# Shaping a minibinder against YfdN

A phenylalanine sits on a helix of YfdN, an uncharacterized protein from Escherichia coli, in a site that also includes several arginines and a stretch of loop. This protein is the target for a 64-residue helical minibinder.

Target sequence: MSMSLLNDVQKFIEAHPGCTSGDIADAFAGYSRQRVLQSASKLRQSGRVAHRCEGDTHRHFPRLTERAQDPEPQPVRETRPVRNFYVGTNDPRVILCLTRQAEELESRGLYRRAATVWMAAFRESHSQPERNNFLARRERCLRKSSKRAASGEEWYLSGNYVGA

Starting binder sequence: NMKIKKLKKIKKELEESMKIVQELMQEAKDEGDDDMEEKLNSMMGGLQYTHVLVKDAIQELKDQ

Predicted complex (target, then binder):
Amino acid sequence: MSMSLLNDVQKFIEAHPGCTSGDIADAFAGYSRQRVLQSASKLRQSGRVAHRCEGDTHRHFPRLTERAQDPEPQPVRETRPVRNFYVGTNDPRVILCLTRQAEELESRGLYRRAATVWMAAFRESHSQPERNNFLARRERCLRKSSKRAASGEEWYLSGNYVGA
Amino acid sequence: NMKIKKLKKIKKELEESMKIVQELMQEAKDEGDDDMEEKLNSMMGGLQYTHVLVKDAIQELKDQ
Repeated sequence: MSMSLLNDVQKFIEAHPGCTSGDIADAFAGYSRQRVLQSASKLRQSGRVAHRCEGDTHRHFPRLTERAQDPEPQPVRETRPVRNFYVGTNDPRVILCLTRQAEELESRGLYRRAATVWMAAFRESHSQPERNNFLARRERCLRKSSKRAASGEEWYLSGNYVGA
Repeated sequence: NMKIKKLKKIKKELEESMKIVQELMQEAKDEGDDDMEEKLNSMMGGLQYTHVLVKDAIQELKDQ
């Protein structure tokens, strides 16, 4: 079950009351249309969003403060933490922030630190192409970090002053 | 080095498992089985993370 896609679709509905299934699919074009529509359907069936049939179209609305009528006993949360399969949240804003931080560190030549941030971005993402890109960026940074330390040429140049 | 050789074997086993999971994900996608594709993607997430840890362990031993 993709908890981050479901959660992202629910957040979209909360931000866009009255959106159609087509609006939701268009907003999440990075995922398959069928997967996005199934997530919207799961939200409707579970009661996590409200909906109204308007002609041939469903419109989606936030479920206000309604809880389940009697909260069912909750299973012990600790038995299977989602983290064992989904390391991060897949929040696109967190991923963008981490990407910007990593690129800033690269521009400053701080490749070991940039690699650490690329690893954090990899752990946040649930998308295979995105994760592969982040690992490739991390590997490039680790290679650059090793090359600078091994060469020592930057230290020779800084120690060779040409006085005025 | 016997430790590095054993870790490289584990890394290769992980790579083969990841290839199989990727092929199964493509089959699920082709069949429109989004629930199976989602489950396999979660499994790939765990395999990829473990693969990174094994790669890092190999590199650490090489740096000694």

All structures and binding effects here come from computation, not measurement. Each mutant is made from the parent sequence, meaning the best design so far, and is compared with it.

Mutant 1. The swaps are N to Q at position 41 and M to T at position 43, both in the binder's second helix. The starting design has no reliable pose, so the old residues have no assignable contacts. For this pair, predicted binding to the target is higher. Binder Q41 makes a backbone hydrogen bond to target Y86, and binder T43 grazes target F85. The pair may help seat the helix against this loop, though neither swap can be credited alone. Both are carried forward.

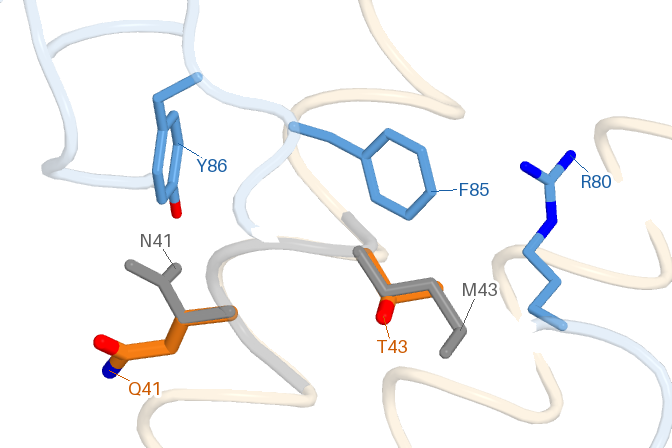
N to Q at position 41 and M to T at position 43, with old side chains gray, new ones orange, and target R80, F85 and Y86 blue. In every panel, a dashed line is a polar contact in that particular model; only those that persist from model to model count as bonds in the text.

Mutant 2. This mutant combines K to A at position 11 and Q to K at position 26, in the first helix, with E to F at position 38, in the second. None of the old residues has a lasting target contact. Checked in silico, it looks like a downgrade. Binder F38 rests against target R83, and the pose shifts: binder E15 and D35 gain contacts, while binder V52 leaves target F122. That lost nonpolar contact may outweigh the gains.

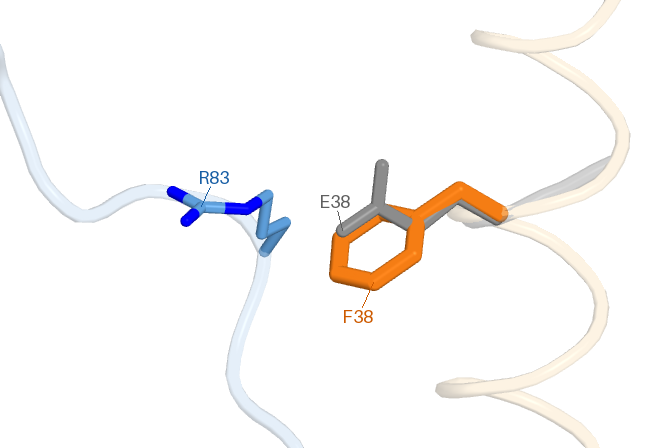
E to F at position 38, shown with target R83.

Mutant 3. The second helix takes Y to I at position 49 and K to I at position 62. Binder Y49 lies against target V87, M119, F122 and R123, while binder K62 has no regular partner. This variant is likely to bind far less avidly than the parent sequence. No dependable pose emerges. Isoleucine probably cannot cover the surface that the aromatic ring spans, although the other swap may contribute.

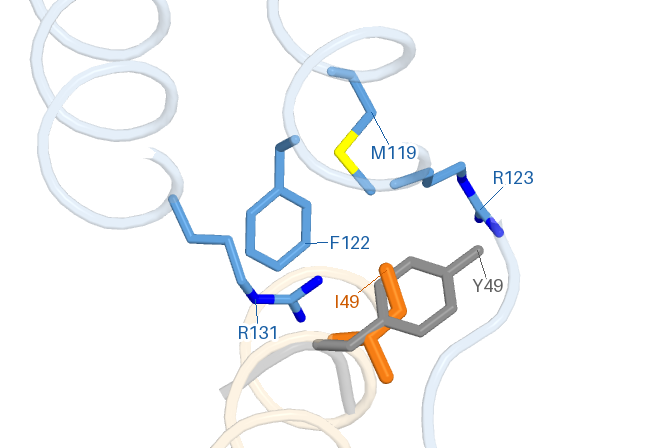
Y to I at position 49, shown with target M119, F122, R123 and R131.

Mutant 4. Here E to H at position 31, a first-helix site without stable target contact, accompanies Y to Q at position 49, which replaces the same ring beside target M119 and F122. Predicted affinity sinks below that of the parent sequence, and the binder cannot be placed with confidence. Both a nonpolar and a polar replacement have now fared poorly, suggesting that the ring matters, though neither is tested alone.

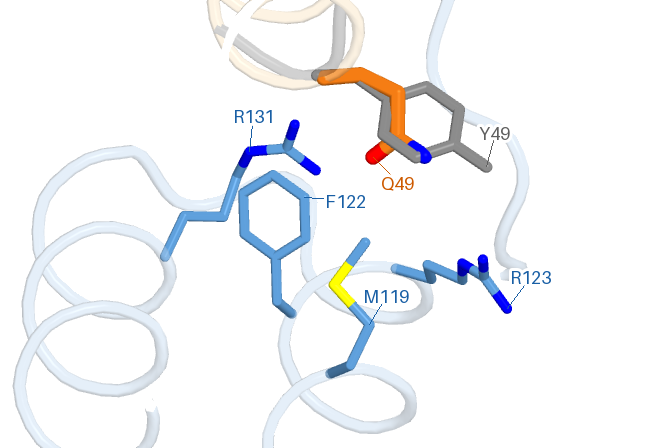
Y to Q at position 49, shown with target M119, F122, R123 and R131.

Mutant 5. The swaps are K to A at position 11, K to D at position 39 and G to A at position 46. Binder K11 has no lasting contact, while the second helix's K39 and G46 brush target V82 and F85, respectively. In the model, this form performs worse than the parent sequence. Its pose is uncertain. Charge reversal or crowding near the target loop could be responsible, but the effects cannot be separated.

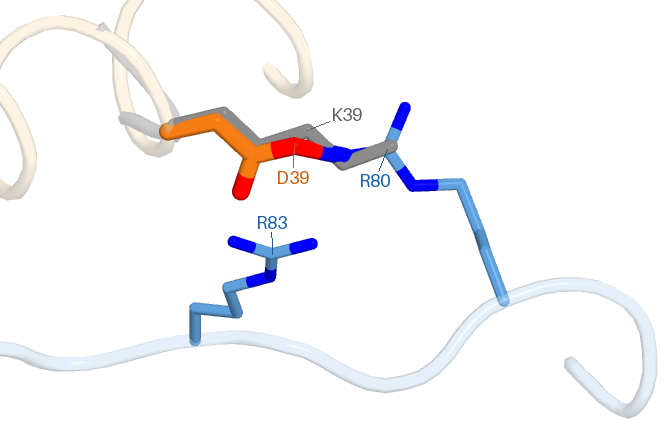
K to D at position 39, shown with target R80 and R83.

Mutant 6. E to F at position 38 is paired with G to S at position 45. Binder E38 has no stable partner, while binder G45, midway along the second helix, makes a backbone hydrogen bond to target R131. For this pair, predicted binding is much lower, and no reliable pose remains. The serine hydroxyl may fit poorly where the helix approaches the target, but the phenylalanine could share the blame.

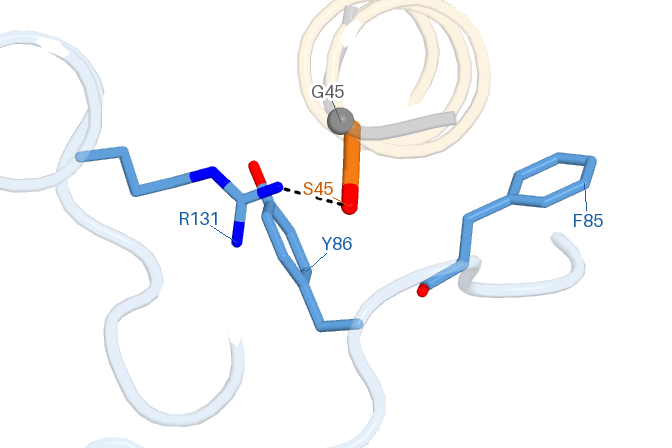
G to S at position 45, shown with target F85, Y86 and R131.

Mutant 7. K to A at position 11 and E to F at position 38 replace two residues that make no sustained target contact. Checked in silico, the pair looks like a downgrade. The binder has no trustworthy placement, and the parent's contacts do not explain why. Every mutant containing either swap has lost ground, perhaps because these charged residues support the binder's own helices.

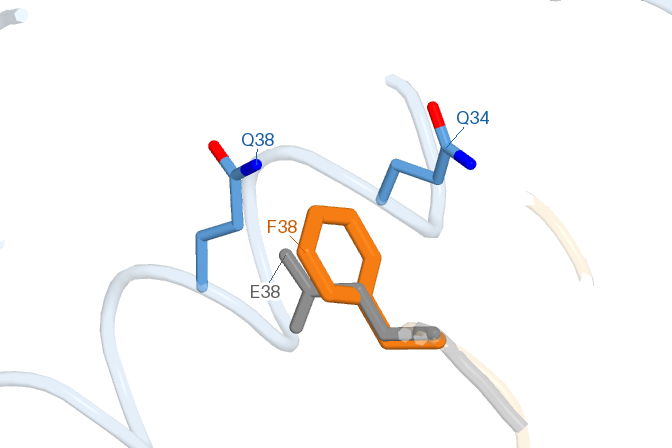
E to F at position 38, shown with target Q34 and Q38.

Mutant 8. The single swap is G to A at position 45, where glycine makes its backbone hydrogen bond to target R131. This variant is expected to bind about as well as the parent sequence. Binder A45 keeps that bond and adds packing against target Y86. As the pose shifts, binder M25 reaches target Q128 and binder D35 forms a salt bridge with target R77. However, binder Q41, Q48 and V52 lose contacts with target Y86, L135 and F122, respectively. Gains and losses apparently cancel, and the swap is not kept.

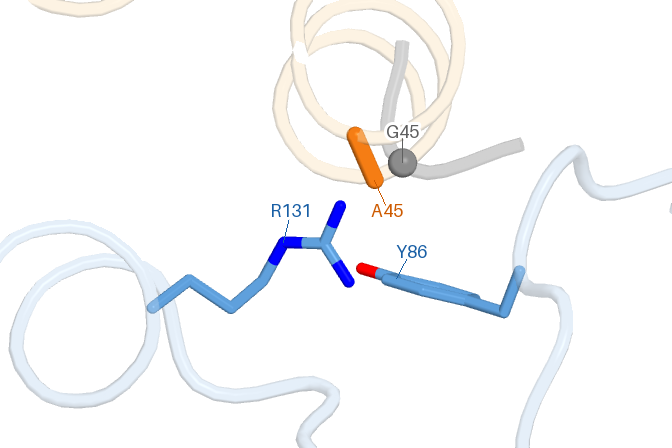
G to A at position 45, shown with target Y86 and R131.

Mutant 9. M to Y at position 44 replaces a second-helix methionine that only grazes target Q128. Predicted affinity rises above that of the parent sequence. Binder Y44 packs against target Q128, and a shift in pose settles binder T43 onto target F85. The broad, rigid ring probably offers the glutamine a better surface than a flexible methionine does. This swap joins the parent sequence.

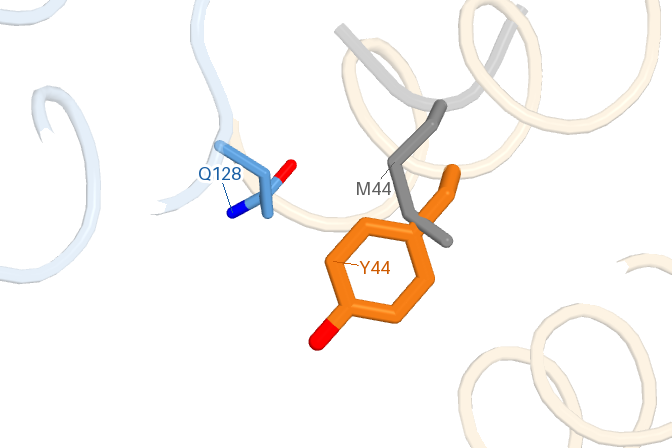
M to Y at position 44, shown with target Q128.

Mutant 10. Q to L at position 41 alters a residue with a backbone hydrogen bond to target Y86. In the model, this form performs worse than the parent sequence. Binder L41 retains the bond and touches target Q128, but the pose moves, and binder S42 and T43 lose their packing on target Y86 and F85. Binder D34 gains a salt bridge to target K11 while approaching the like-charged target D8. The new contacts seem not to repay the looser fit against the loop.

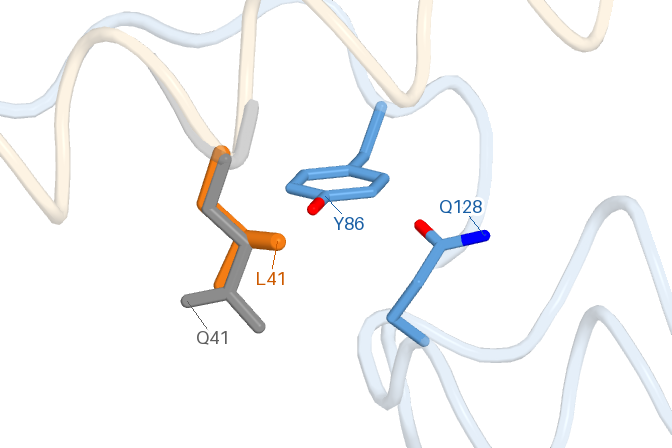
Q to L at position 41, shown with target Y86 and Q128.

Mutant 11. The second helix takes Q to D at position 41, G to Y at position 45 and Q to F at position 48. Binder Q41 and G45 make backbone hydrogen bonds to target Y86 and R131, respectively. Binder Q48 lies against target F122 and L135 and hydrogen-bonds to target Q128, R131 and N132. This variant is likely to bind far less avidly than the parent sequence. No dependable pose is found. Phenylalanine cannot reproduce the amide's hydrogen bonds, and tyrosine may be too bulky at position 45, but no single cause is isolated.

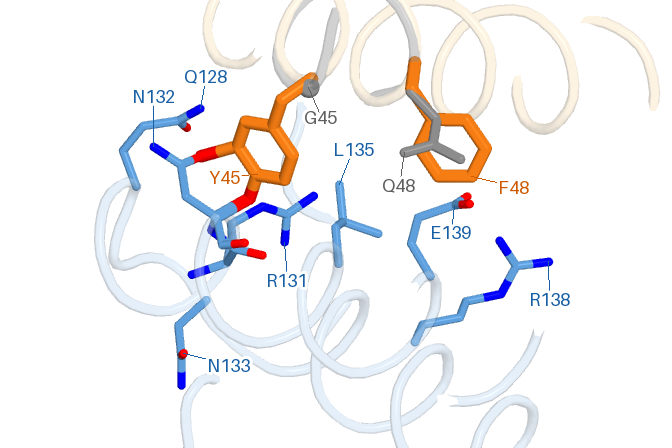
G to Y at position 45 and Q to F at position 48, shown with target residues including Q128, R131, N132 and L135.

Mutant 12. The swaps are L to M at position 24, E to D at position 37 and G to A at position 45. Binder L24, in the first helix, and E37, in the second, lack lasting contacts, while binder G45 has its backbone bond to target R131. For this trio, predicted binding is higher. Binder A45 keeps the bond and packs against target Y86, while binder M24 and D37 find no stable partners. The shifted pose gives up the bond from binder Q41 to target Y86 and the packing of binder T43 on target F85. Alanine alone is neutral in mutant 8, so the gain may depend on the other two swaps or on binder Y44, now present. All three swaps are carried forward.

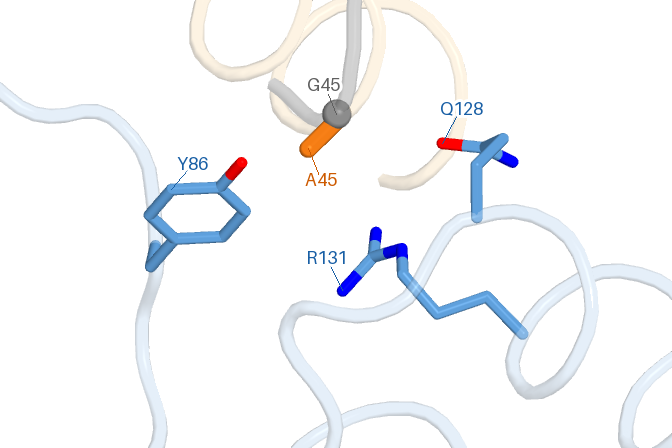
G to A at position 45, shown with target Y86, Q128 and R131.

Mutant 13. K to N at position 39 accompanies Y to M at position 44. In the parent sequence, binder K39 skims target P81 and binder Y44 rests on target Q128. Checked in silico, the pair looks like a large downgrade. Binder N39 has no lasting contact, and binder M44 only brushes target Q128. New contacts from binder E15 and M18 to target W155 and L157 evidently do not compensate. Mutant 9 points to the lost ring as a cause, though losing the lysine may also matter.

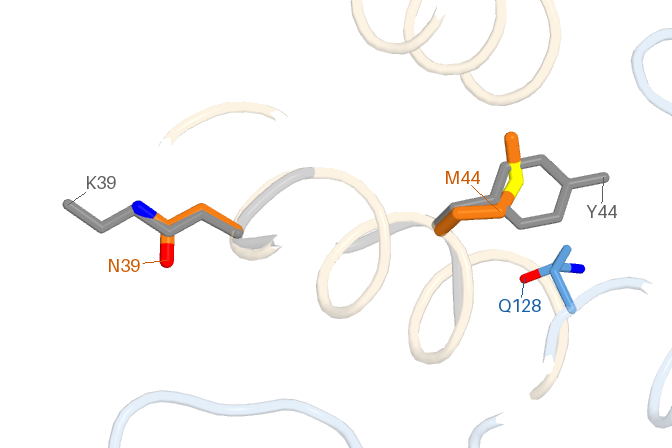
Y to M at position 44 and K to N at position 39, shown with target Q128.

Mutant 14. V to Q at position 52 replaces a second-helix valine nestled against target M119, F122 and L135. Predicted affinity sinks far below that of the parent sequence, and the binder has no reliable pose. A longer, polar side chain probably suits this nonpolar patch badly, since burying an amide without hydrogen-bond partners is costly.

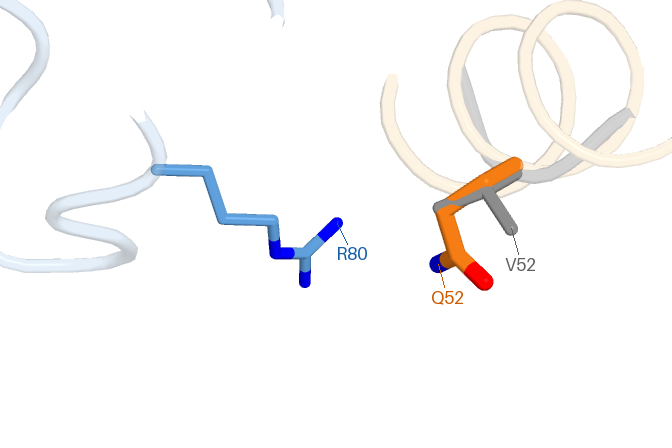
V to Q at position 52, shown with target R80.

The best design overall is mutant 12, which is predicted to bind far better than the starting design. It carries binder Q41 and T43 from mutant 1, Y44 from mutant 9, and its own M24, D37 and A45. Its interface is modelled with confidence.

Final binder sequence: NMKIKKLKKIKKELEESMKIVQEMMQEAKDEGDDDMDEKLQSTYAGLQYTHVLVKDAIQELKDQ

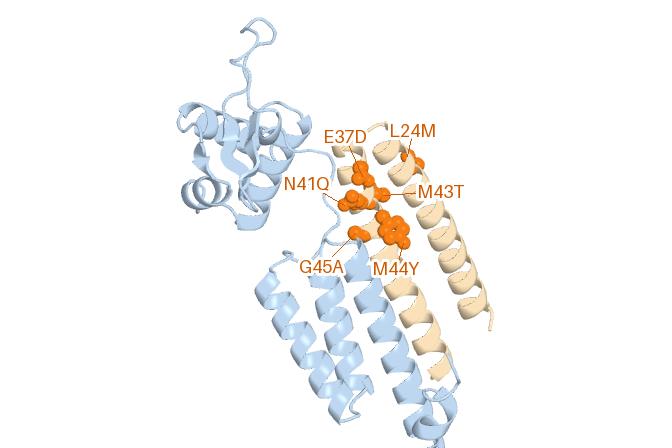
The final complex, with the target pale blue, the binder pale orange, and side chains that differ from the start as orange spheres.

The predictions favor a binder that meets YfdN along one face of its second helix, with three residues gathered around target F122. Binder position 49 favors an aromatic tyrosine, which also covers target V87, M119 and R123. Position 52 favors a compact, nonpolar valine against target M119 and L135. Position 48 favors glutamine, whose amide can bond with target Q128, R131 and N132. Nearby, the favored residues are tyrosine at position 44, against target Q128, and a small glycine or alanine at position 45, beside target Y86 and R131. Two contacts untested by swaps complete the interface: binder S42 hydrogen-bonds to the backbone of target F85, and binder D56 forms a salt bridge with target R138.

The predictions argue against glutamine at binder position 52 and leucine at 41. With less certainty, because the swaps come in groups, they also disfavor losing either interface tyrosine, replacing the glutamine at 48 or the lysine at 39, placing serine or tyrosine at 45, and making positions 11 and 38 nonpolar.